Q: The target is the ferredoxin component of carbazole 1,9a-dioxygenase: MSMTKVYDINVTLDGEELHFQMNEDATNIVDAAFEAGITLPSSCRSGSCCTCRALVTEGEVVMETNMALDDDEVEEGYTLSCQARPVTGSVSLDFDAD

The starting antibody Fv, numbered sequentially along each chain, is: VH: QVQLQESGAELVRPGASVKLSCKASGYTFTRRYINWVKQRPGQGLEWIGNIFPRTGDTNYNQKFKDKATLTVDKSSNTAYIQLSSPTSEDSAVYYCTRFLEINTYWGQGTTLTVSA VL: DIQLTQSPALMSASPGEKVTMTCSASSSVFLVYWYQQKPRSSPKPWIYLTSNLASGVPARFSGSGSGTSYSLTISSMEAEDAATYYCQQLSSDYRTFGGGTKLELK

Predicted starting complex, target first:
């Protein structure tokens, strides 16, 4: 109960800065954003497309499934936000990164 | 390819400050946490803490909060751990690591010996 | 912080035996990682995201679990599997390790 971890998620999308919080039992960042009234890019939600791709600029995440990003993209810091869960208390994602 | 190159073995006297280094290559240093792990002879792994190179933000295992200081030099892609007032309890192998889902990378380890 | 307790601390197995070791968390975590370490070597990634084998890990290894209870299983012991295995949790800003299970060849 008192140990439910809450993560701070910061997003850059279409030049705007957005912030929301995510419970540790939420399934992924895209779903957590939706619960907070924020629509992030997504499509397949299975890890097979790049629609939810974002660059992690602060913090760390892990992906449950990744069939769309190659190892070089992951090394550079990209993630599939529809599959991603934070493993640091704060995470920043840049959806505008090339 | 990712590489974490740690400094060489150190032999120090009790109380003499010591600073160990970990030079990273093969990836964008500022975007990944560097973790430090202690292993005493015949003992398990103990996570000391980590540092985010871009911001300098740190997290410490409370056991090491007054023992270890983590810093980085972004211009040389190097992380450091400084151990204050070393005792024989600090004699161990110190690893730097970089976490990534399937490709967690470990340095080769630095053996620190604090002479009695 | 979350504590991880590995059991047993030491075990032996003959070639061909099934091996199971456990990692118990003091509070719920959503996944664990496992590392294999042999003497005079850095730990090697072994199992990630609770159940996925790292590159080069033999198919006889498996991982499972959820919440506070996780396990690593070897379906059929081989001599090269003698090593110490560590679990690690990633559900917080901390990267806590278990105390390790040393697996010896009998």
């Amino acid at each position: 109960m008192s140990m439910t971890k809450v993560y701070d998620i910061n997003v850059t999308l279409d030049g705007e800065e957005l912030h929301f919080q995510m419970n540790e039992d939420a399934t992924n960042i895209v779903d957590a954003a939706f619960e907070a009234g924020i629509t992030l890019p997504s499509s397949c939600r299975s890890g097979s497309c790049c629609t939810c791709r974002a660059l992690v600029t602060e913090g760390e995440v892990v992906m449950e499934t990744n069939m769309a990003l190659d190892d070089d993209e992951v090394e550079e810091g990209y993630t599939l936000s529809c599959q991603a869960r934070p493993v640091t208390g704060s995470v920043s994602l840049d959806f505008d990164a090339d | 390819q990712v590489q974490l190159q740690e400094s060489g073995a150190e032999l120090v006297r009790p109380g003499a400050s010591v600073k160990l280094s970990c030079k990273a290559s093969g990836y964008t240093f500022t975007r990944r946490y560097i973790n430090w792990v202690k292993q005493r002879p015949g003992q398990g792994l103990e996570w000391i803490g980590n540092i985010f190179p871009r911001t300098g933000d740190t997290n410490y295992n409370q056991k090491f909060k007054d023992k270890a200081t983590l810093t980085v030099d972004k211009s040389s892609n190097t992380a450091y751990i400084q151990l204050s007032s070393p005792t024989s309890e600090d004699s161990a192998v110190y690893y730097c690591t970089r976490f990534l889902e399937i490709n967690t990378y470990w340095g080769q380890g630095t053996t620190l010996t604090v002479s009695a | 912080d979350i504590q991880l307790t590995q059991s047993p601390a030491l075990m032996s197995a003959s070639p061909g035996e099934k091996v199971t070791m456990t990692c118990s968390a003091s509070s719920s975590v959503f996944l664990v990682y496992w590392y294999q370490q042999k003497p005079r070597s850095s730990p090697k990634p072994w199992i990630y995201l609770t159940s996925n084998l790292a590159s080069g890990v033999p198919a006889r290894f498996s991982g499972s679990g959820s919440g506070t209870s996780y396990s690593l299983t070897i379906s059929s012991m081989e001599a090269e599997d003698a090593a110490t295995y560590y679990c690690q949790q990633l559900s917080s800003d901390y990267r806590t390790f278990g105390g390790g299970t040393k697996l010896e060849l009998k």

A: All the structures and binding changes here are computed predictions, not observations.

Q: Does the heavy R32Y + heavy R54Q variant hold the target more tightly?

A: Seemingly not; its predicted grip loosens greatly. Heavy Arg32 hydrogen-bonds to the target backbone at Val74 and Glu75, while heavy Arg54 bonds to target Thr57's backbone and forms a salt bridge with target Glu58. The variant has no reliable pose, but removing two positive charges probably suits this acidic surface poorly. The start remains the incumbent.

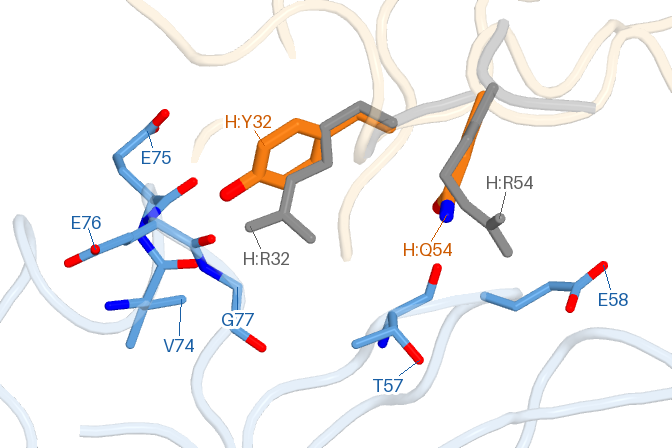
Heavy R32Y + heavy R54Q is overlaid on the earlier pose near target Thr57, Glu58, Val74 and Glu75, with old side chains gray, new ones orange and target residues blue. Each close-up shows one of several predicted models, with close polar atoms joined by dashes; the text follows the consensus of the predictions, so the two can differ.

Q: How does binding shift, if at all, with heavy R31H + heavy E101Q?

A: It hardly shifts in the prediction, so the incumbent stays. Heavy Arg31 touches target Leu55 and bonds to target Glu76's backbone; histidine rests on target Thr57 instead. Heavy Gln101 trades target Val62 and Met63 for packing on target Val61 and Val74 and hydrogen bonds to target Tyr78 and Thr79. The exchanges seem to balance.

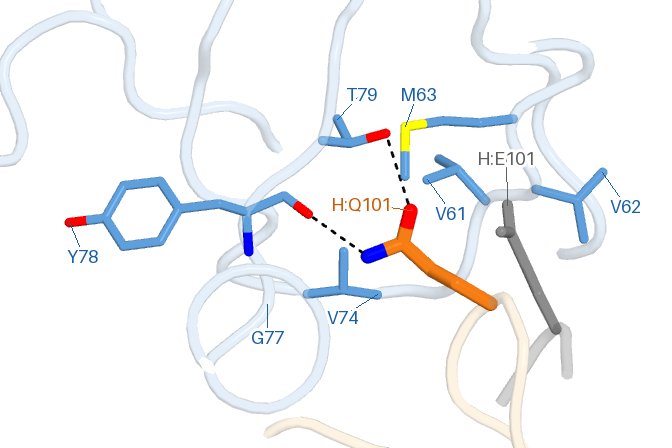
Heavy E101Q is shown with target Val61, Val62, Met63, Val74, Tyr78 and Thr79.

Q: Is heavy Y33R + light R95T likely to gain or lose affinity?

A: It is predicted to lose a great deal. Heavy Tyr33 lies against target Gly59, Glu60 and Thr88, while light Arg95 pairs with that same glutamate and bonds to target Val87's backbone. The new contacts are uncertain, but both mutations presumably disturb the hold on target Glu60.

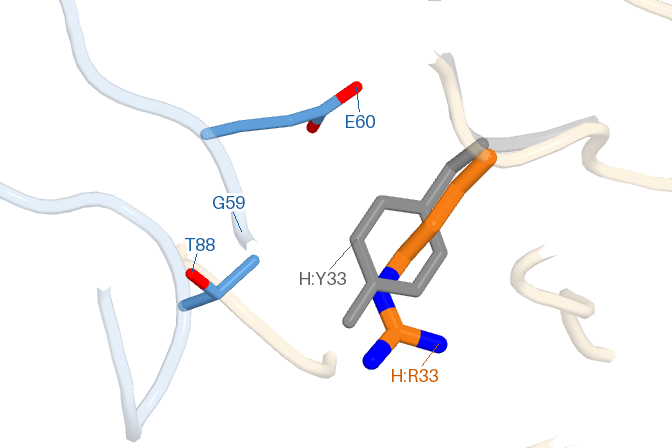
Heavy Y33R is overlaid on the earlier pose beside target Gly59, Glu60 and Thr88.

Q: Is light F30D + light R95I enhancing, neutral or detrimental?

A: Strongly detrimental to computed affinity, with no dependable pose. Light Phe30 covers target Arg85 and Val87. Aspartate offers much less packing surface, and isoleucine cannot replace light Arg95's salt bridge, so either could be responsible.

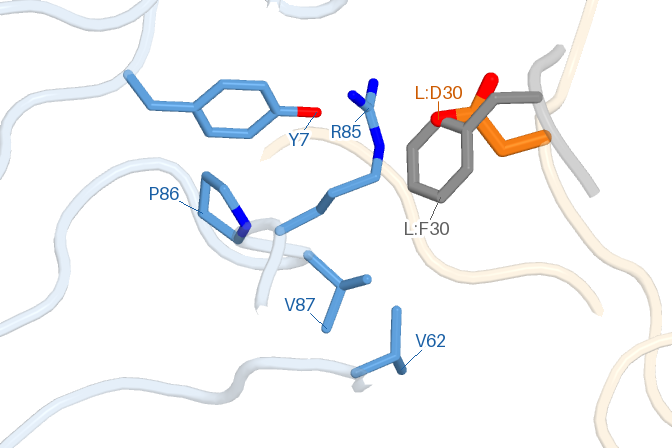
Light F30D is shown with target Arg85, Pro86 and Val87.

Q: Is light D93E + light R95N an upgrade or a downgrade?

A: A large predicted downgrade. Light Asp93 touches target Thr88 and bonds to target Gly89's backbone. The variant cannot be placed confidently, but glutamate keeps the charge while asparagine drops one, making the lost arginine the likelier cause.

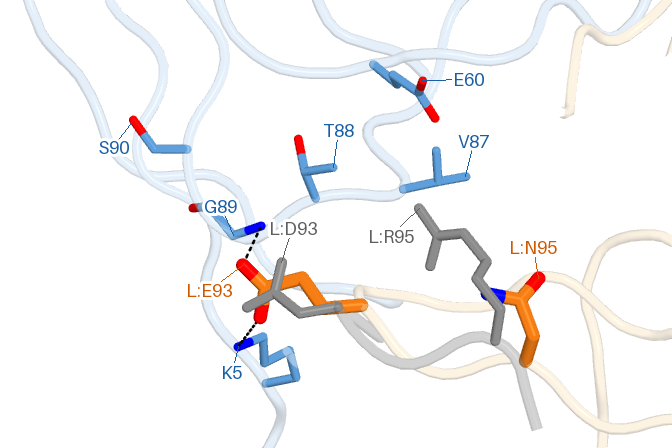
Light D93E + light R95N is shown with target Glu60, Val87, Thr88 and Gly89.

Q: Does light S91D + light R95I grip more tightly?

A: Seemingly not; the modelled grip is far looser and the pose unresolved. Light Ser91 bonds to target Tyr7 through its own backbone, which aspartate could in principle preserve. Suspicion again falls on losing light Arg95, though the added acid may contribute.

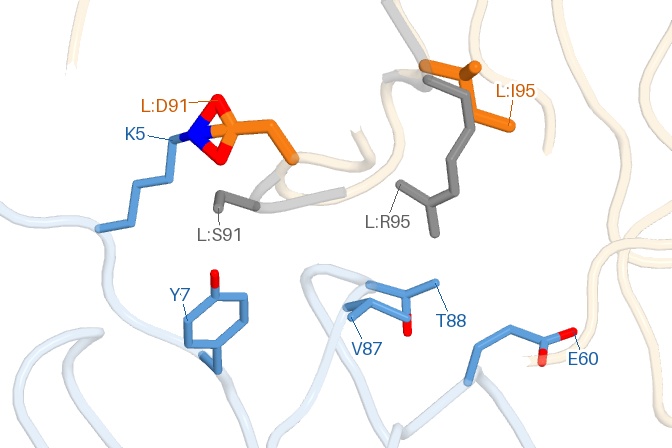
Light S91D + light R95I is shown with target Tyr7, Glu60 and Val87.

Q: Which way, if any, does binding move with heavy F99R + light S91L?

A: Sharply downward, by prediction. A charged side chain replaces heavy Phe99's ring on target Val62, and leucine adds bulk near target Tyr7. Either might disrupt the fit, but there is no trustworthy pose to check.

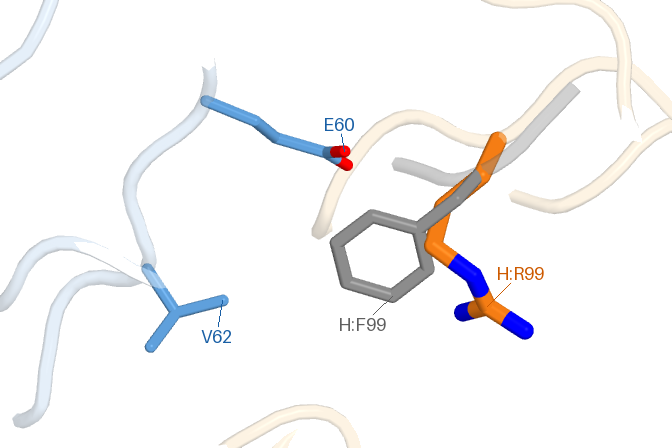
Heavy F99R is shown with target Glu60 and Val62.

Q: Would heavy Y33I + light D93K gain or lose affinity?

A: It is expected to lose heavily. Isoleucine may not cover target Gly59, Glu60 and Thr88 as the flat tyrosine does, and lysine reverses the charge beside target Gly89. With no settled pose, both explanations are tentative.

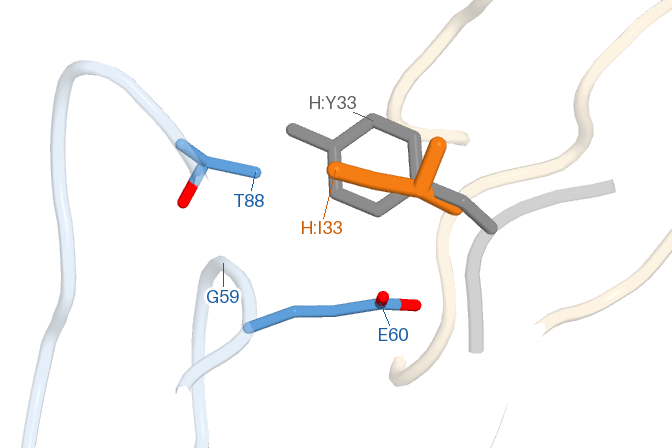
Heavy Y33I is shown with target Gly59, Glu60 and Thr88.

Q: How would you classify light Y33W + light D93E?

A: Neutral in the model, so the start is still the incumbent. Light Tyr33 only grazes target Val62; tryptophan packs against it, but light Leu49 loses that contact. Light Glu93 keeps the bond to target Gly89 while leaving target Thr88. Its tolerance here suggests that light R95N drove the loss when those two were paired.

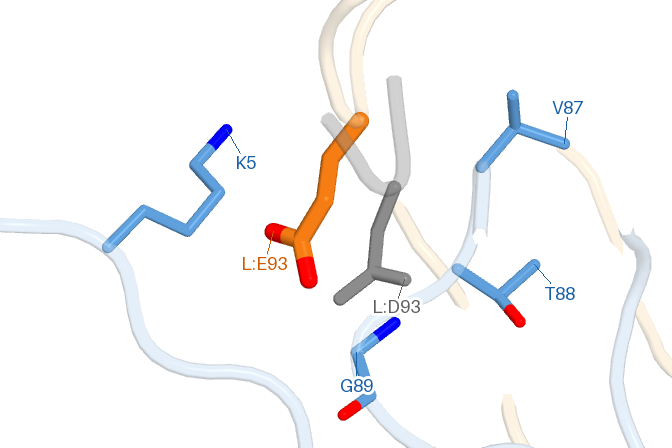
Light D93E is shown with target Lys5, Thr88 and Gly89.

Q: Upgrade or downgrade for heavy F52L + heavy F99N?

A: A predicted downgrade. Heavy Leu52 still rests on target Glu58, but heavy Asn99 gives up target Val62 and only brushes target Glu60. Losing that hydrophobic contact is a plausible cause, although contacts elsewhere also rearrange.

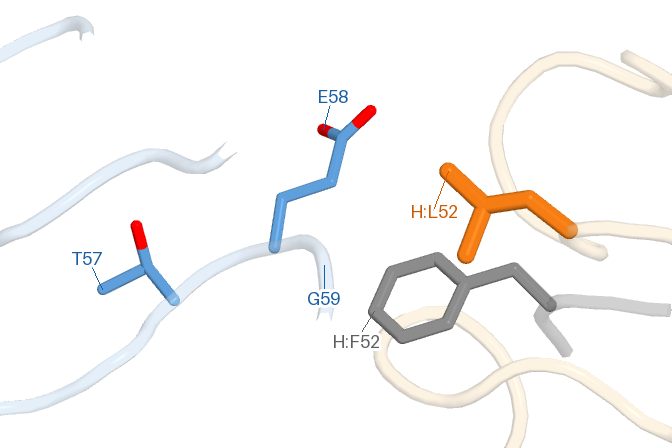
Heavy F52L is shown with target Thr57, Glu58 and Gly59.

Q: Does heavy T30L + light S92N hold on more tightly?

A: Seemingly yes; predicted binding improves, and this design becomes the incumbent. Light Ser92 scarcely reaches target Val87, whereas asparagine packs against target Lys5. Heavy position 30 makes no steady contact before or after. The lysine contact may explain the gain, but an indirect effect of the leucine cannot be excluded.

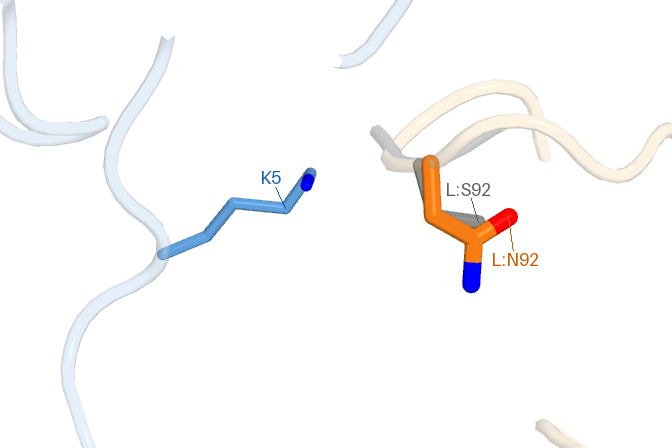
Light S92N is shown with target Lys5.

Q: How does binding shift on adding heavy T55S + light S91E?

A: It shifts downward in the prediction. Heavy Ser55 loses a faint contact with target Glu58. Light Glu91 exchanges the backbone bond to target Tyr7 for a salt bridge with target Arg85, and light Phe30 slips off target Val87. The new charge pair apparently cannot repay those losses.

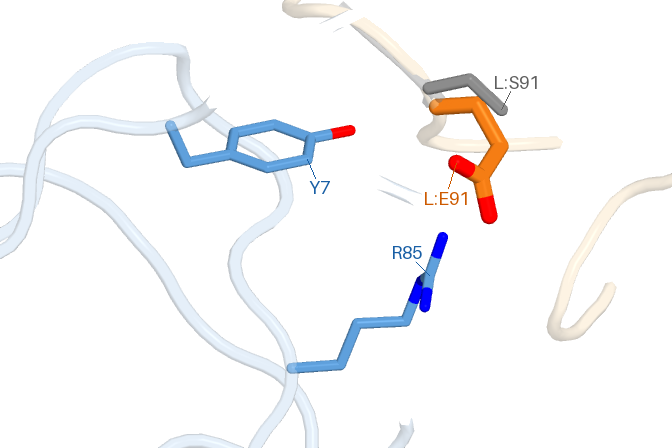
Light S91E is shown with target Tyr7 and Arg85.

Q: Is heavy Y27I + heavy R31F likely to gain or lose affinity?

A: Likely to gain, the model says, and both mutations join the incumbent. Heavy Tyr27 merely skims target Glu75, while isoleucine packs against target Asp72 and Glu76. Heavy Phe31 keeps target Leu55 and adds target Thr57, giving up the backbone bond to target Glu76. Heavy Thr28, Phe52 and Phe99 also gain contacts. Broader packing seems to outweigh the lost polar interactions, including heavy Arg54's salt bridge, though neither mutation can be credited alone.

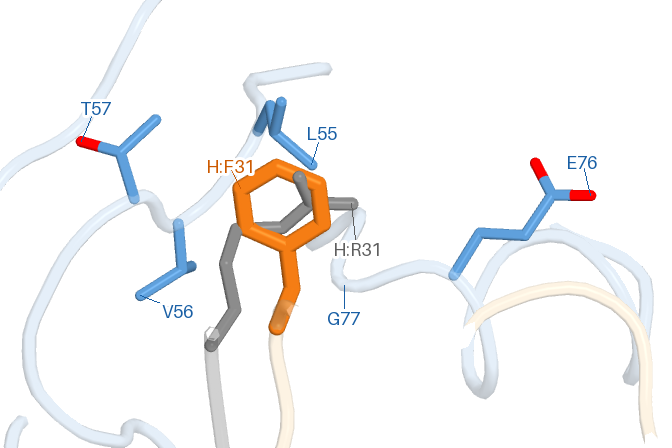
Heavy R31F is shown with target Leu55, Thr57 and Glu76.

Q: Is heavy F52M + heavy D57N enhancing, neutral or detrimental?

A: Highly detrimental, as computed. Heavy Asn57 replaces a like-charge approach to target Glu58 with a hydrogen bond, which sounds helpful. But heavy Met52 loses the ring's packing on target Thr57 and Glu58, and heavy Phe99 and Leu100 lose their packing too. That probably costs more than the bond returns.

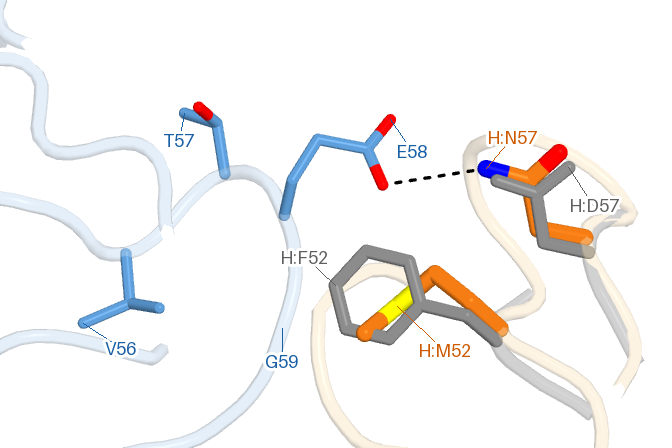
Heavy F52M + heavy D57N is shown with target Thr57, Glu58 and Gly59.

Q: Is heavy F99N + light R95Y an upgrade or a downgrade?

A: A steep downgrade in predicted binding. Heavy Asn99 loses the ring's packing against target Glu60 and Val62. Light Tyr95 hydrogen-bonds to target Glu60, but lacks arginine's salt bridge and its bond to target Val87. Both changes plausibly weaken the same patch.

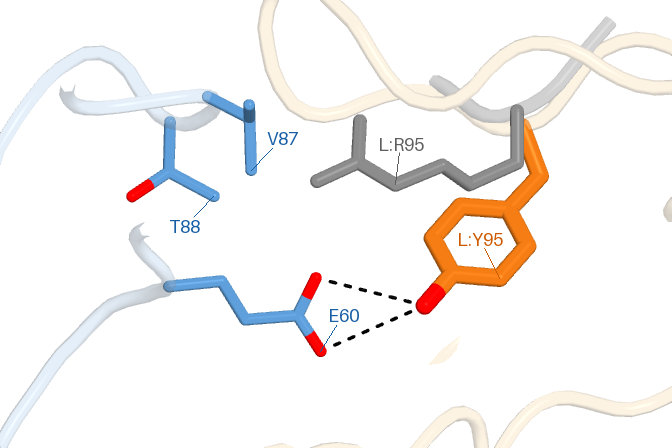
Light R95Y is shown with target Glu60, Val87 and Thr88.

Q: Does heavy Y105M + light N92F tighten the hold?

A: Seemingly not; the predicted grip stays similar, and the incumbent stands. Heavy position 105 goes from no steady contact to grazing target Glu75. Light Asn92 only brushes target Lys5 and Val87 in the incumbent, while phenylalanine spreads over target Lys5, Val6, Tyr7 and Gly89 and makes a backbone bond with target Thr88. Light Ser91 switches from target Tyr7 to Lys5. The contacts do not explain why so much packing brings no gain.

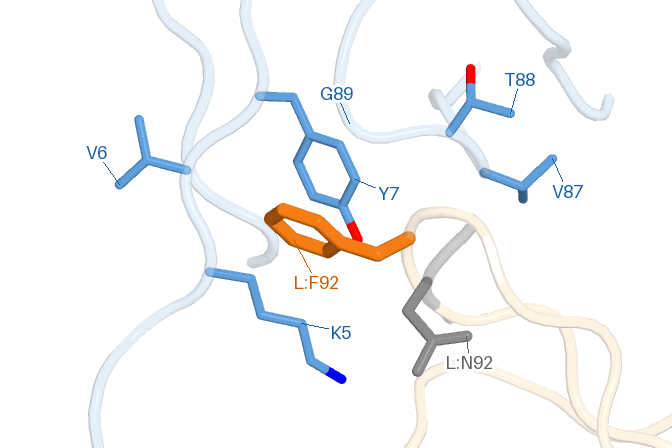
Light N92F is shown with target Lys5, Val6, Tyr7, Thr88 and Gly89.

Q: Which design is best overall?

A: The one carrying heavy Y27I + heavy T30L + heavy R31F + light S92N. It is predicted to bind far better than the start, with moderate confidence in its interface. Its sequence is: VH: QVQLQESGAELVRPGASVKLSCKASGITFLFRYINWVKQRPGQGLEWIGNIFPRTGDTNYNQKFKDKATLTVDKSSNTAYIQLSSPTSEDSAVYYCTRFLEINTYWGQGTTLTVSA VL: DIQLTQSPALMSASPGEKVTMTCSASSSVFLVYWYQQKPRSSPKPWIYLTSNLASGVPARFSGSGSGTSYSLTISSMEAEDAATYYCQQLSNDYRTFGGGTKLELK

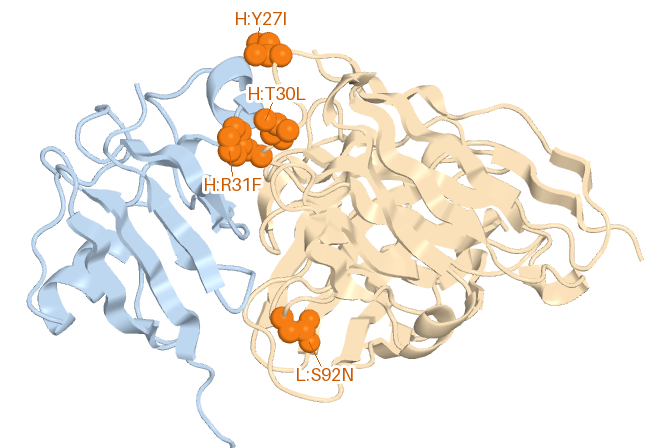
The final complex has the target in pale blue and the binder in pale orange, with side chains that differ from the start as orange spheres.

Q: What does this target want from a binder?

A: The predictions favor a positive charge at light Arg95, facing target Glu60, with the rings of heavy Tyr33 and Phe99 covering that glutamate and its neighbors. They favor keeping heavy Phe52 on target Thr57 and Glu58, heavy Arg32 and Arg54 as donors to the target backbone, light Phe30 on target Arg85, and a small light Ser91 by target Tyr7. Gains come with hydrophobic side chains at heavy 27 and 31, and with light Asn92 alongside heavy Leu30.

They disfavor removing those arginines or swapping those rings for charged or nonaromatic side chains, and a new salt bridge or hydrogen bond need not compensate for lost packing. Because every mutation comes paired with another, each position's role is an inference, best supported for light Arg95 and heavy Phe99.